# Substitutions in a minibinder against an autophagy-related protein

The target was a eukaryotic autophagy-related protein: MAKSSFKQEHDLEKRRAEASRIREKYTDRIPVIVEKAERSDIPNIDKKKYLVPADLTVGQFVYVIRKRIKLSAEKAIFIFVDNVLPPTGAIMSSIYDEKKDEDGFLYVTYSGENTFGDLNLV

The starting design was a 68-residue minibinder: PSREEIRERIEDIVLEILESEEADSAAVITLLRLLMGASQEELERQLQEARPASRREVRRLVREYLSQ

In silico complex, binder last:
Amino acid sequence: MAKSSFKQEHDLEKRRAEASRIREKYTDRIPVIVEKAERSDIPNIDKKKYLVPADLTVGQFVYVIRKRIKLSAEKAIFIFVDNVLPPTGAIMSSIYDEKKDEDGFLYVTYSGENTFGDLNLV
Amino acid sequence: PSREEIRERIEDIVLEILESEEADSAAVITLLRLLMGASQEELERQLQEARPASRREVRRLVREYLSQ
Repeated sequence: MAKSSFKQEHDLEKRRAEASRIREKYTDRIPVIVEKAERSDIPNIDKKKYLVPADLTVGQFVYVIRKRIKLSAEKAIFIFVDNVLPPTGAIMSSIYDEKKDEDGFLYVTYSGENTFGDLNLV
Repeated sequence: PSREEIRERIEDIVLEILESEEADSAAVITLLRLLMGASQEELERQLQEARPASRREVRRLVREYLSQ
């Protein structure tokens, strides 16, 4: 079952139209949706949609997410795309080209853990 | 204003730019590179890609931040 609130709030046709509009009008930006992993106790983000410069690195984007959720400097944050942790030096547009959703948005999940959450279920 | 106050203001500007459709990509990249410790030479190179109005505002913020 899809867990994206952005997908629940907007049907596929609207999401696809919006992503296409952004890509056509702003060729140097990629449309990104940022959402919290369900099982993480990290703070929620109140703005989900970002128009990310194509040559921004993952590390630069993580910096932005940290500041949006006001995460303390000592607390860890990780981002995931398709449940995979991208390298911090990776270019966001390269990830977008490979991993964008069918609707044209790149979906990014953030978590306080660098694993899949339930590593030690006993 | 303290360096931390200037940093917070720059962070707010970066967030506003990333949420805006009319924002200048070169401006946000420059500000993020500043916050992450890029050299002044690197920052000036990035600024040449920005619109003139963005360049002036970003250069002012860079100077203010680095002067602390």

All structures and binding effects described here were predicted by computation rather than measured.

## Trial 1: E21R and S25Q

Under E21R and S25Q, predicted affinity hardly moved, and the start remained the working design. In the binder's loop, Glu21 had formed a salt bridge with target Arg21, hydrogen-bonded to Tyr26 and lain against Tyr26 and Leu51; arginine kept only the Tyr26 packing. On helix 2, Gln25 touched target Asp28 without serine's hydrogen bond. Removing a negative charge near target Glu18 may have offset these losses.

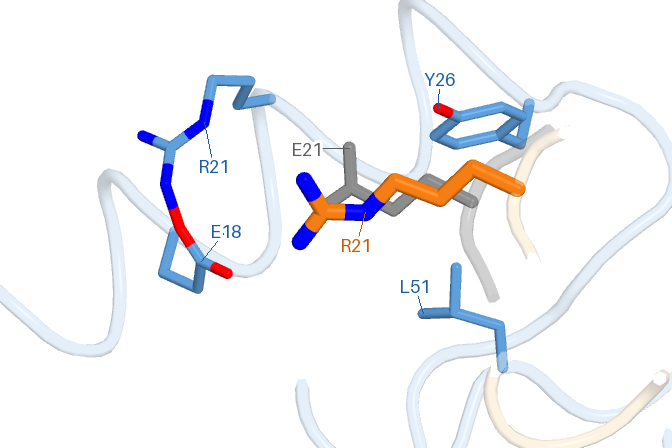
E21R, with the old side chain in gray, the new one in orange, and target Glu18, Arg21, Tyr26 and Leu51 in blue. Each close-up shows one of several predicted models, with close polar atoms joined by dashes; only those that persist from model to model count as bonds in the text.

## Trial 2: L15G and R33P

Versus the working design, the variant with L15G and R33P was predicted to be the weaker binder and was set aside. Binder Leu15 had rested against target Arg68, while binder Arg33 had only grazed target Gln60. The variant could not be placed reliably on the target. Glycine and proline both tend to destabilize helices, so either substitution could have been responsible.

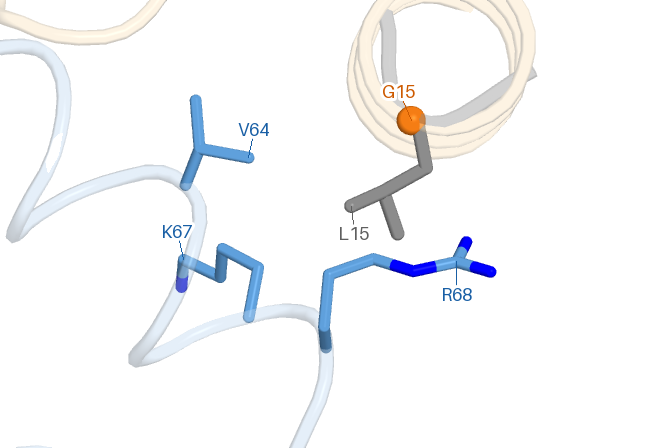
L15G beside target Val64, Lys67 and Arg68.

## Trial 3: L18M

With L18M in place, the binder was expected to hold the target much as before, and the working design stayed unchanged. On helix 1, methionine preserved leucine's backbone hydrogen bond with target Leu51 and its packing against Pro53 and Val64. It also reached target Val52 and Phe61, to no evident benefit, suggesting that this hydrophobic patch accepted either side chain.

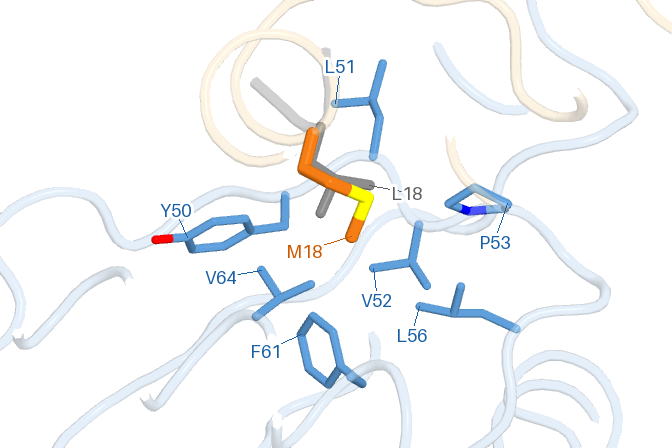
L18M among target Leu51, Val52, Pro53, Phe61 and Val64.

## Trial 4: I17G and L18M

Under I17G and L18M together, predicted affinity rose sharply, and both entered the working design. Binder Gly17 retained the backbone hydrogen bond to target Arg29, while Met18 kept its bond to target Leu51 and lay against Pro53, Leu56 and Val64. Because L18M alone had been neutral, the gain appeared to require Gly17, by itself or in concert with methionine. The contacts did not explain it, although glycine may have eased the backbone geometry near the end of helix 1.

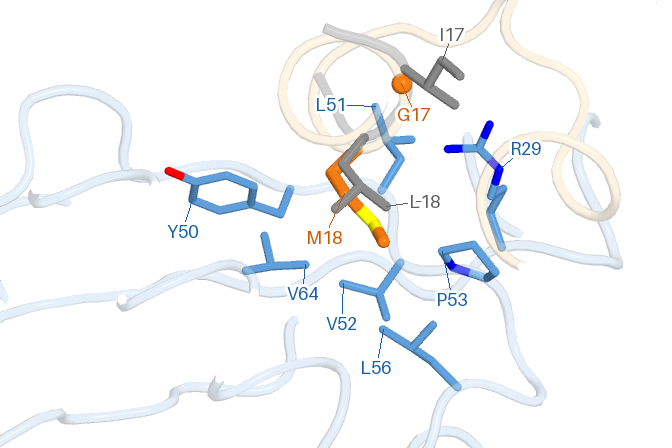
I17G and L18M with target Arg29, Leu51, Pro53, Leu56 and Val64.

## Trial 5: E19A

The E19A variant was modelled as a weaker binder than the working design and was not kept. At the end of helix 1, Glu19 had formed a salt bridge with target Arg68 and leaned on Lys47 and Tyr50. Alanine only brushed target Lys47, Lys49 and Tyr50. This basic patch probably favored a longer, negatively charged side chain.

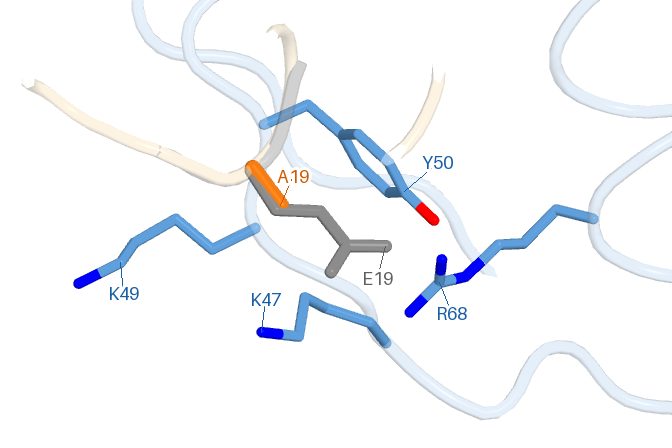
E19A near target Lys47, Lys49, Tyr50 and Arg68.

## Trial 6: E21T and S25L

Once E21T and S25L were introduced, the binder was predicted to bind more loosely, and the pair was dropped. Thr21 still hydrogen-bonded to target Tyr26 but lost the Arg21 salt bridge and the Leu51 contact. Leu25 lay against target Asp28 and Arg29, to which serine had hydrogen-bonded. Placing a nonpolar group against these charges may have been costly, but the two substitutions were not tested separately.

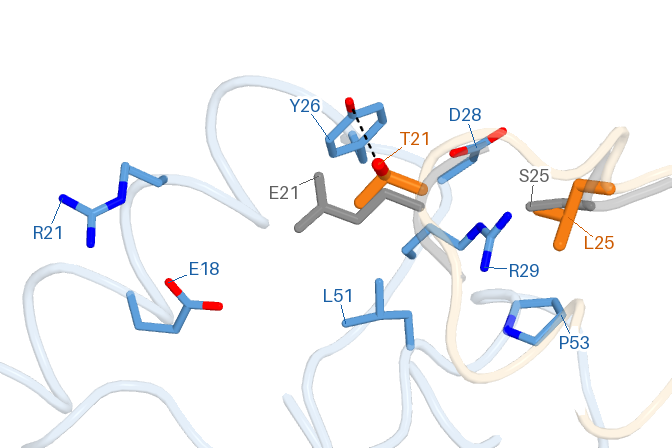
E21T and S25L with target Arg21, Tyr26, Asp28, Arg29, Leu51 and Pro53.

## Trial 7: L32V

Under L32V, computed affinity moved upward, and the substitution was carried forward. On helix 2, Leu32 had contacted target Leu56, Gln60, Tyr63 and Val64, of which valine reached only Leu56 and Gln60. Meanwhile, binder Val28 regained a contact with target Pro53 that had lapsed in trial 4. The shorter side chain may have let the helix settle more comfortably against the target.

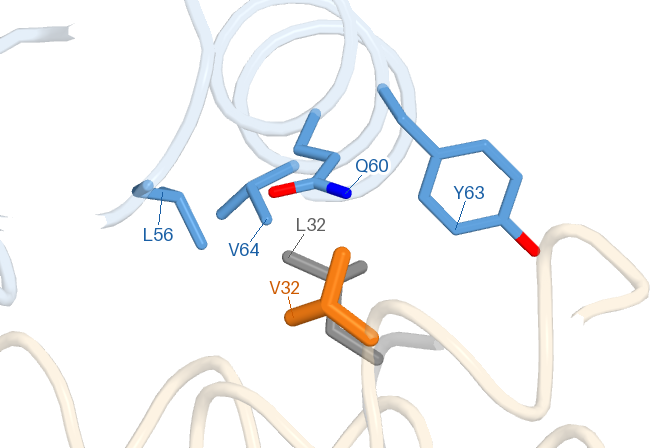
L32V facing target Leu56, Gln60, Tyr63 and Val64.

## Trial 8: M36F

Versus the working design, the M36F variant was expected to be the weaker binder, so methionine stayed. Both side chains reached from helix 2 to target Gln60 and Tyr63. Elsewhere, binder Glu11 and Leu15 gained packing along the target helix, while Met18 lost contact with target Phe61 and Ser25 with target Pro53. The rigid ring may have shifted the binder where flexible methionine could adapt.

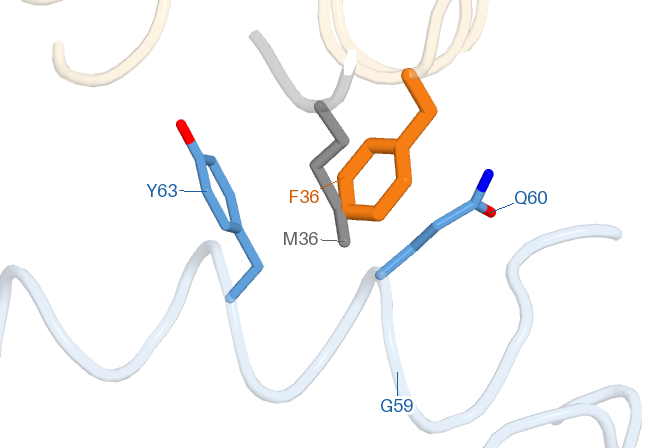
M36F beside target Gly59, Gln60 and Tyr63.

## Trial 9: D24Y

With D24Y, the binder was predicted to hold the target far more loosely, and the variant was discarded. Aspartate and tyrosine at this loop position both made only glancing contact with target Arg29, although binder Val32 lost its contact with target Leu56. These small differences did not account for so large an effect. Aspartate often caps the start of a helix, and Asp24 may have done so for helix 2.

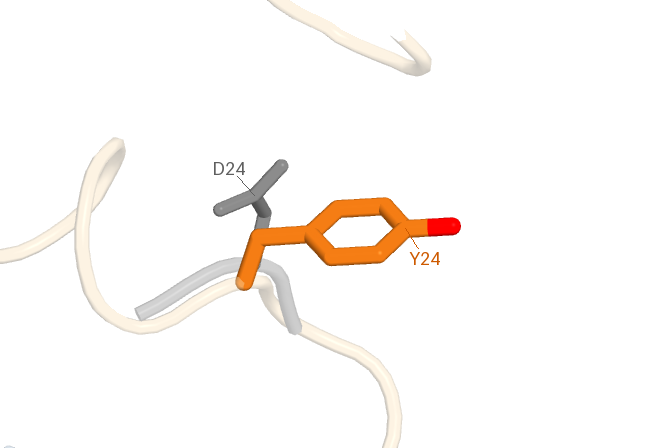
D24Y in the binder, with no target residue near enough to be drawn.

## Trial 10: R33A

Under R33A, predicted affinity increased, and alanine joined the working design. Binder Arg33 had merely skirted target Asp55 and Gln60, and Ala33 stayed at the fringe of Gln60. Binder Ser25 gained a hydrogen bond to the backbone of target Asp28, while Met18 and Val32 lost their respective contacts with target Phe61 and Leu56. Alanine may have helped by favoring the helix, which the proline of trial 2 would have disrupted.

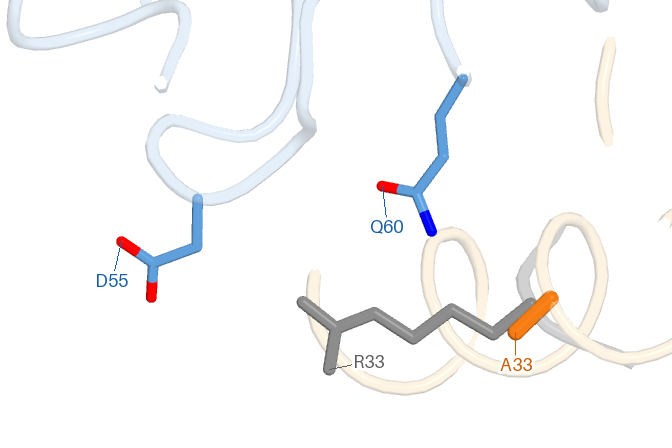
R33A near target Asp55 and Gln60.

## Trial 11: V32Y

Compared with the working design, the V32Y variant was modelled as much the weaker binder and was rejected. Tyrosine, like valine, packed only against target Gln60. However, binder Leu35 came away from target Tyr63, and Ser25 lost its bond to the backbone of target Asp28. Together with the advantage of valine over leucine, this suggested that position 32 had little room for bulk.

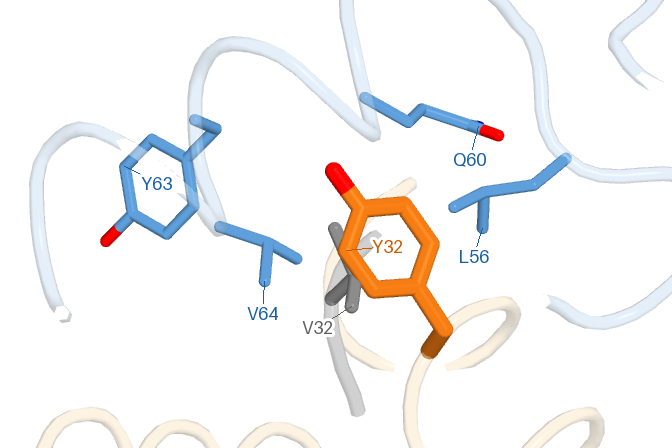
V32Y facing target Leu56, Gln60, Tyr63 and Val64.

## Trial 12: E21F

Once E21F was introduced, the binder was expected to bind about as before, and glutamate was retained. Phenylalanine gave up the salt bridge with target Arg21 and the hydrogen bond to Tyr26, but still lay against Tyr26 and Leu51. Aromatic packing may have compensated for the polar interactions, and, as in trial 1, the salt bridge appeared dispensable.

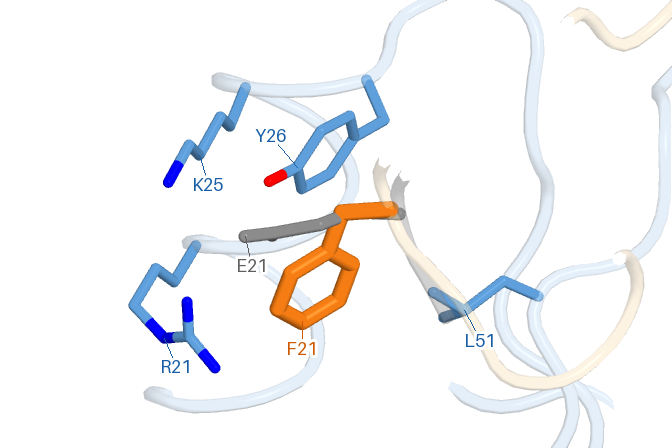
E21F among target Arg21, Lys25, Tyr26 and Leu51.

## Trial 13: L35P

Under L35P, computed affinity fell steeply, and the working design kept its leucine. Binder Leu35 had rested on target Tyr63, whereas the variant yielded no dependable bound arrangement. Proline lacks the amide hydrogen needed for helical hydrogen bonding, so it probably distorted helix 2 as well as removing a hydrophobic contact.

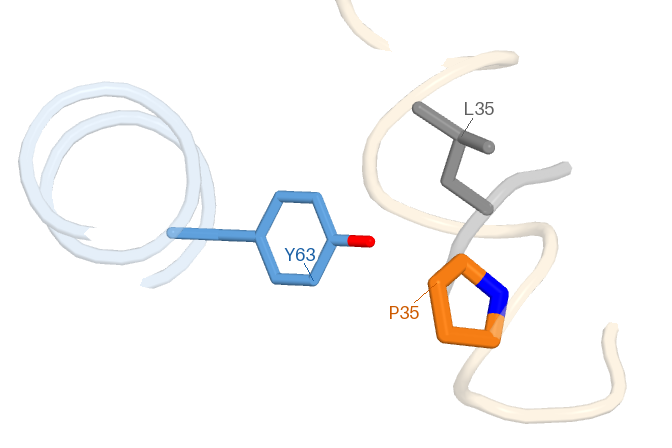
L35P and target Tyr63, with the variant superimposed on the earlier design's pose.

## Trial 14: V28G

Versus the working design, the V28G variant was predicted to be a far weaker binder and was not adopted. Binder Val28 had sat against target Pro53, while glycine made no persistent contact. A new hydrogen bond from binder Glu11 to target Tyr63 evidently did not compensate. Lost nonpolar packing and a more flexible helix 2 were both plausible causes.

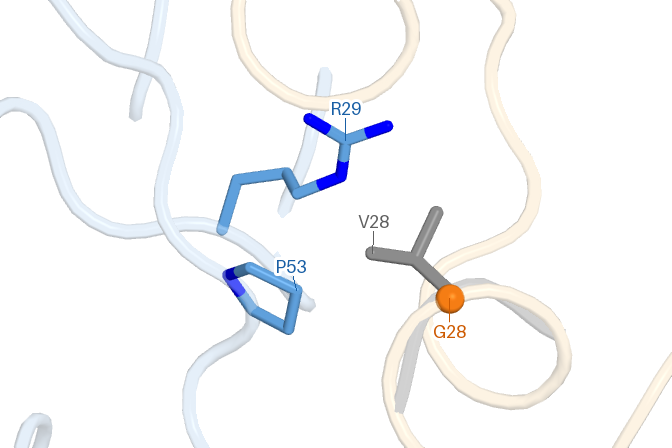
V28G beside target Arg29 and Pro53.

## Trial 15: S25W and I29W

With S25W and I29W, the binder was expected to bind much more loosely, and neither was kept. Trp25 held a hydrogen bond to target Asp28 but lacked serine's bonds to Arg29 and the Asp28 backbone. Trp29 contacted target Pro53 and Asp55, as isoleucine had. Binder Gly17 also lost its bond to target Arg29, and Val28 its contact with target Pro53. The large rings probably crowded this region, though their individual effects were not resolved.

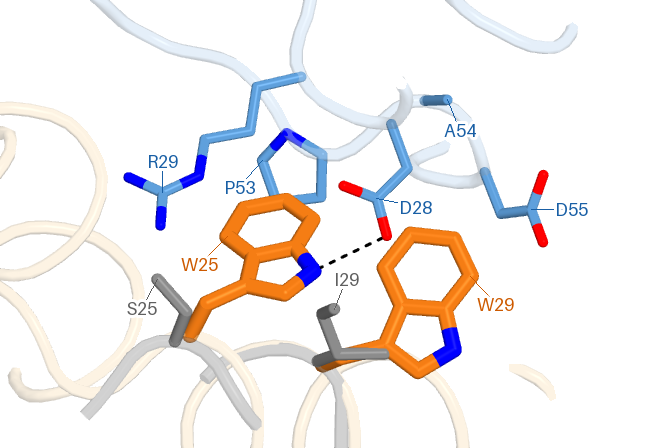
S25W and I29W with target Asp28, Arg29, Pro53 and Asp55, the old binder superimposed on the new pose.

## Trial 16: A53E

Under A53E, predicted affinity was essentially unmoved, and the working design stood. Neither alanine nor glutamate at this position on binder helix 4 made lasting contact with the target, which probably explained why the added charge mattered so little.

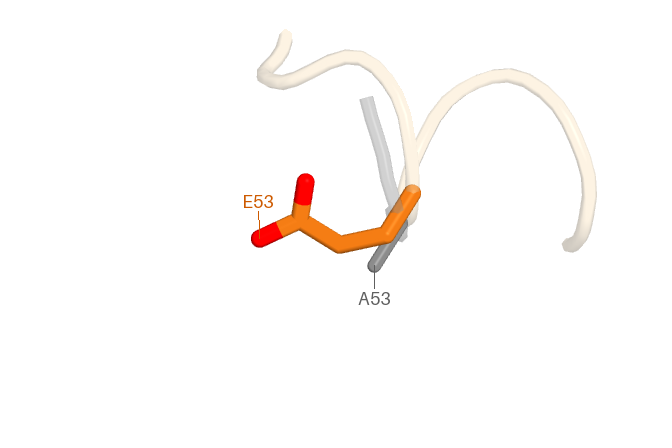
A53E in the binder, with no target residue close enough to be shown.

## The resulting design and the preferences of the target

The best design overall carried I17G, L18M, L32V and R33A. Its interface was modelled with confidence, and it was predicted to bind far better than the start.

Its sequence was: PSREEIRERIEDIVLEGMESEEADSAAVITLVALLMGASQEELERQLQEARPASRREVRRLVREYLSQ

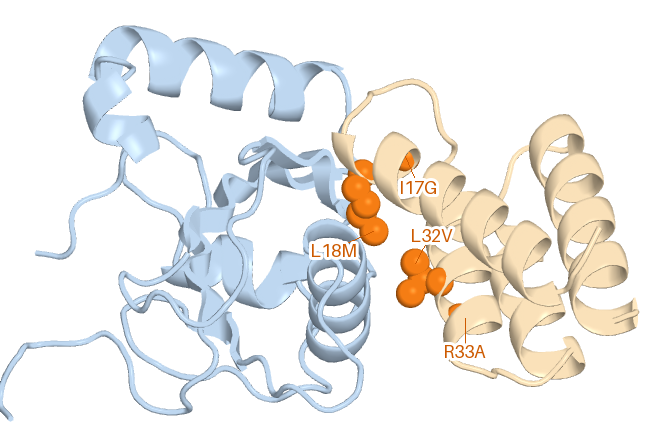
The whole final complex, with the target in pale blue, the binder in pale orange and the side chains that differ from the start as orange spheres.

On binder helix 1, the predictions favored Gly17 together with Met18, whose backbones bonded to target Arg29 and Leu51, respectively, while the methionine side chain covered target Pro53, Leu56 and Val64. They also favored glutamate over alanine at position 19, facing target Arg68. Binder Arg7, Glu11 and Leu15 met target Tyr63, Lys67 and Arg68, although none was varied alone. In the loop, position 21 accepted glutamate or phenylalanine against target Tyr26 and Leu51, whereas position 24 strongly preferred aspartate to tyrosine.

On binder helix 2, the favored pattern began with a small, polar Ser25 beside target Asp28 and Arg29, a preference inferred only from paired substitutions. Aliphatic side chains followed: Val28 and Ile29 on target Pro53, a compact Val32 at target Gln60, and Leu35 and Met36 on target Tyr63, with alanine at the peripheral position 33. The predictions disfavored proline within this helix, glycine at position 28, aromatic rings at positions 32 and 36, and paired tryptophans at positions 25 and 29.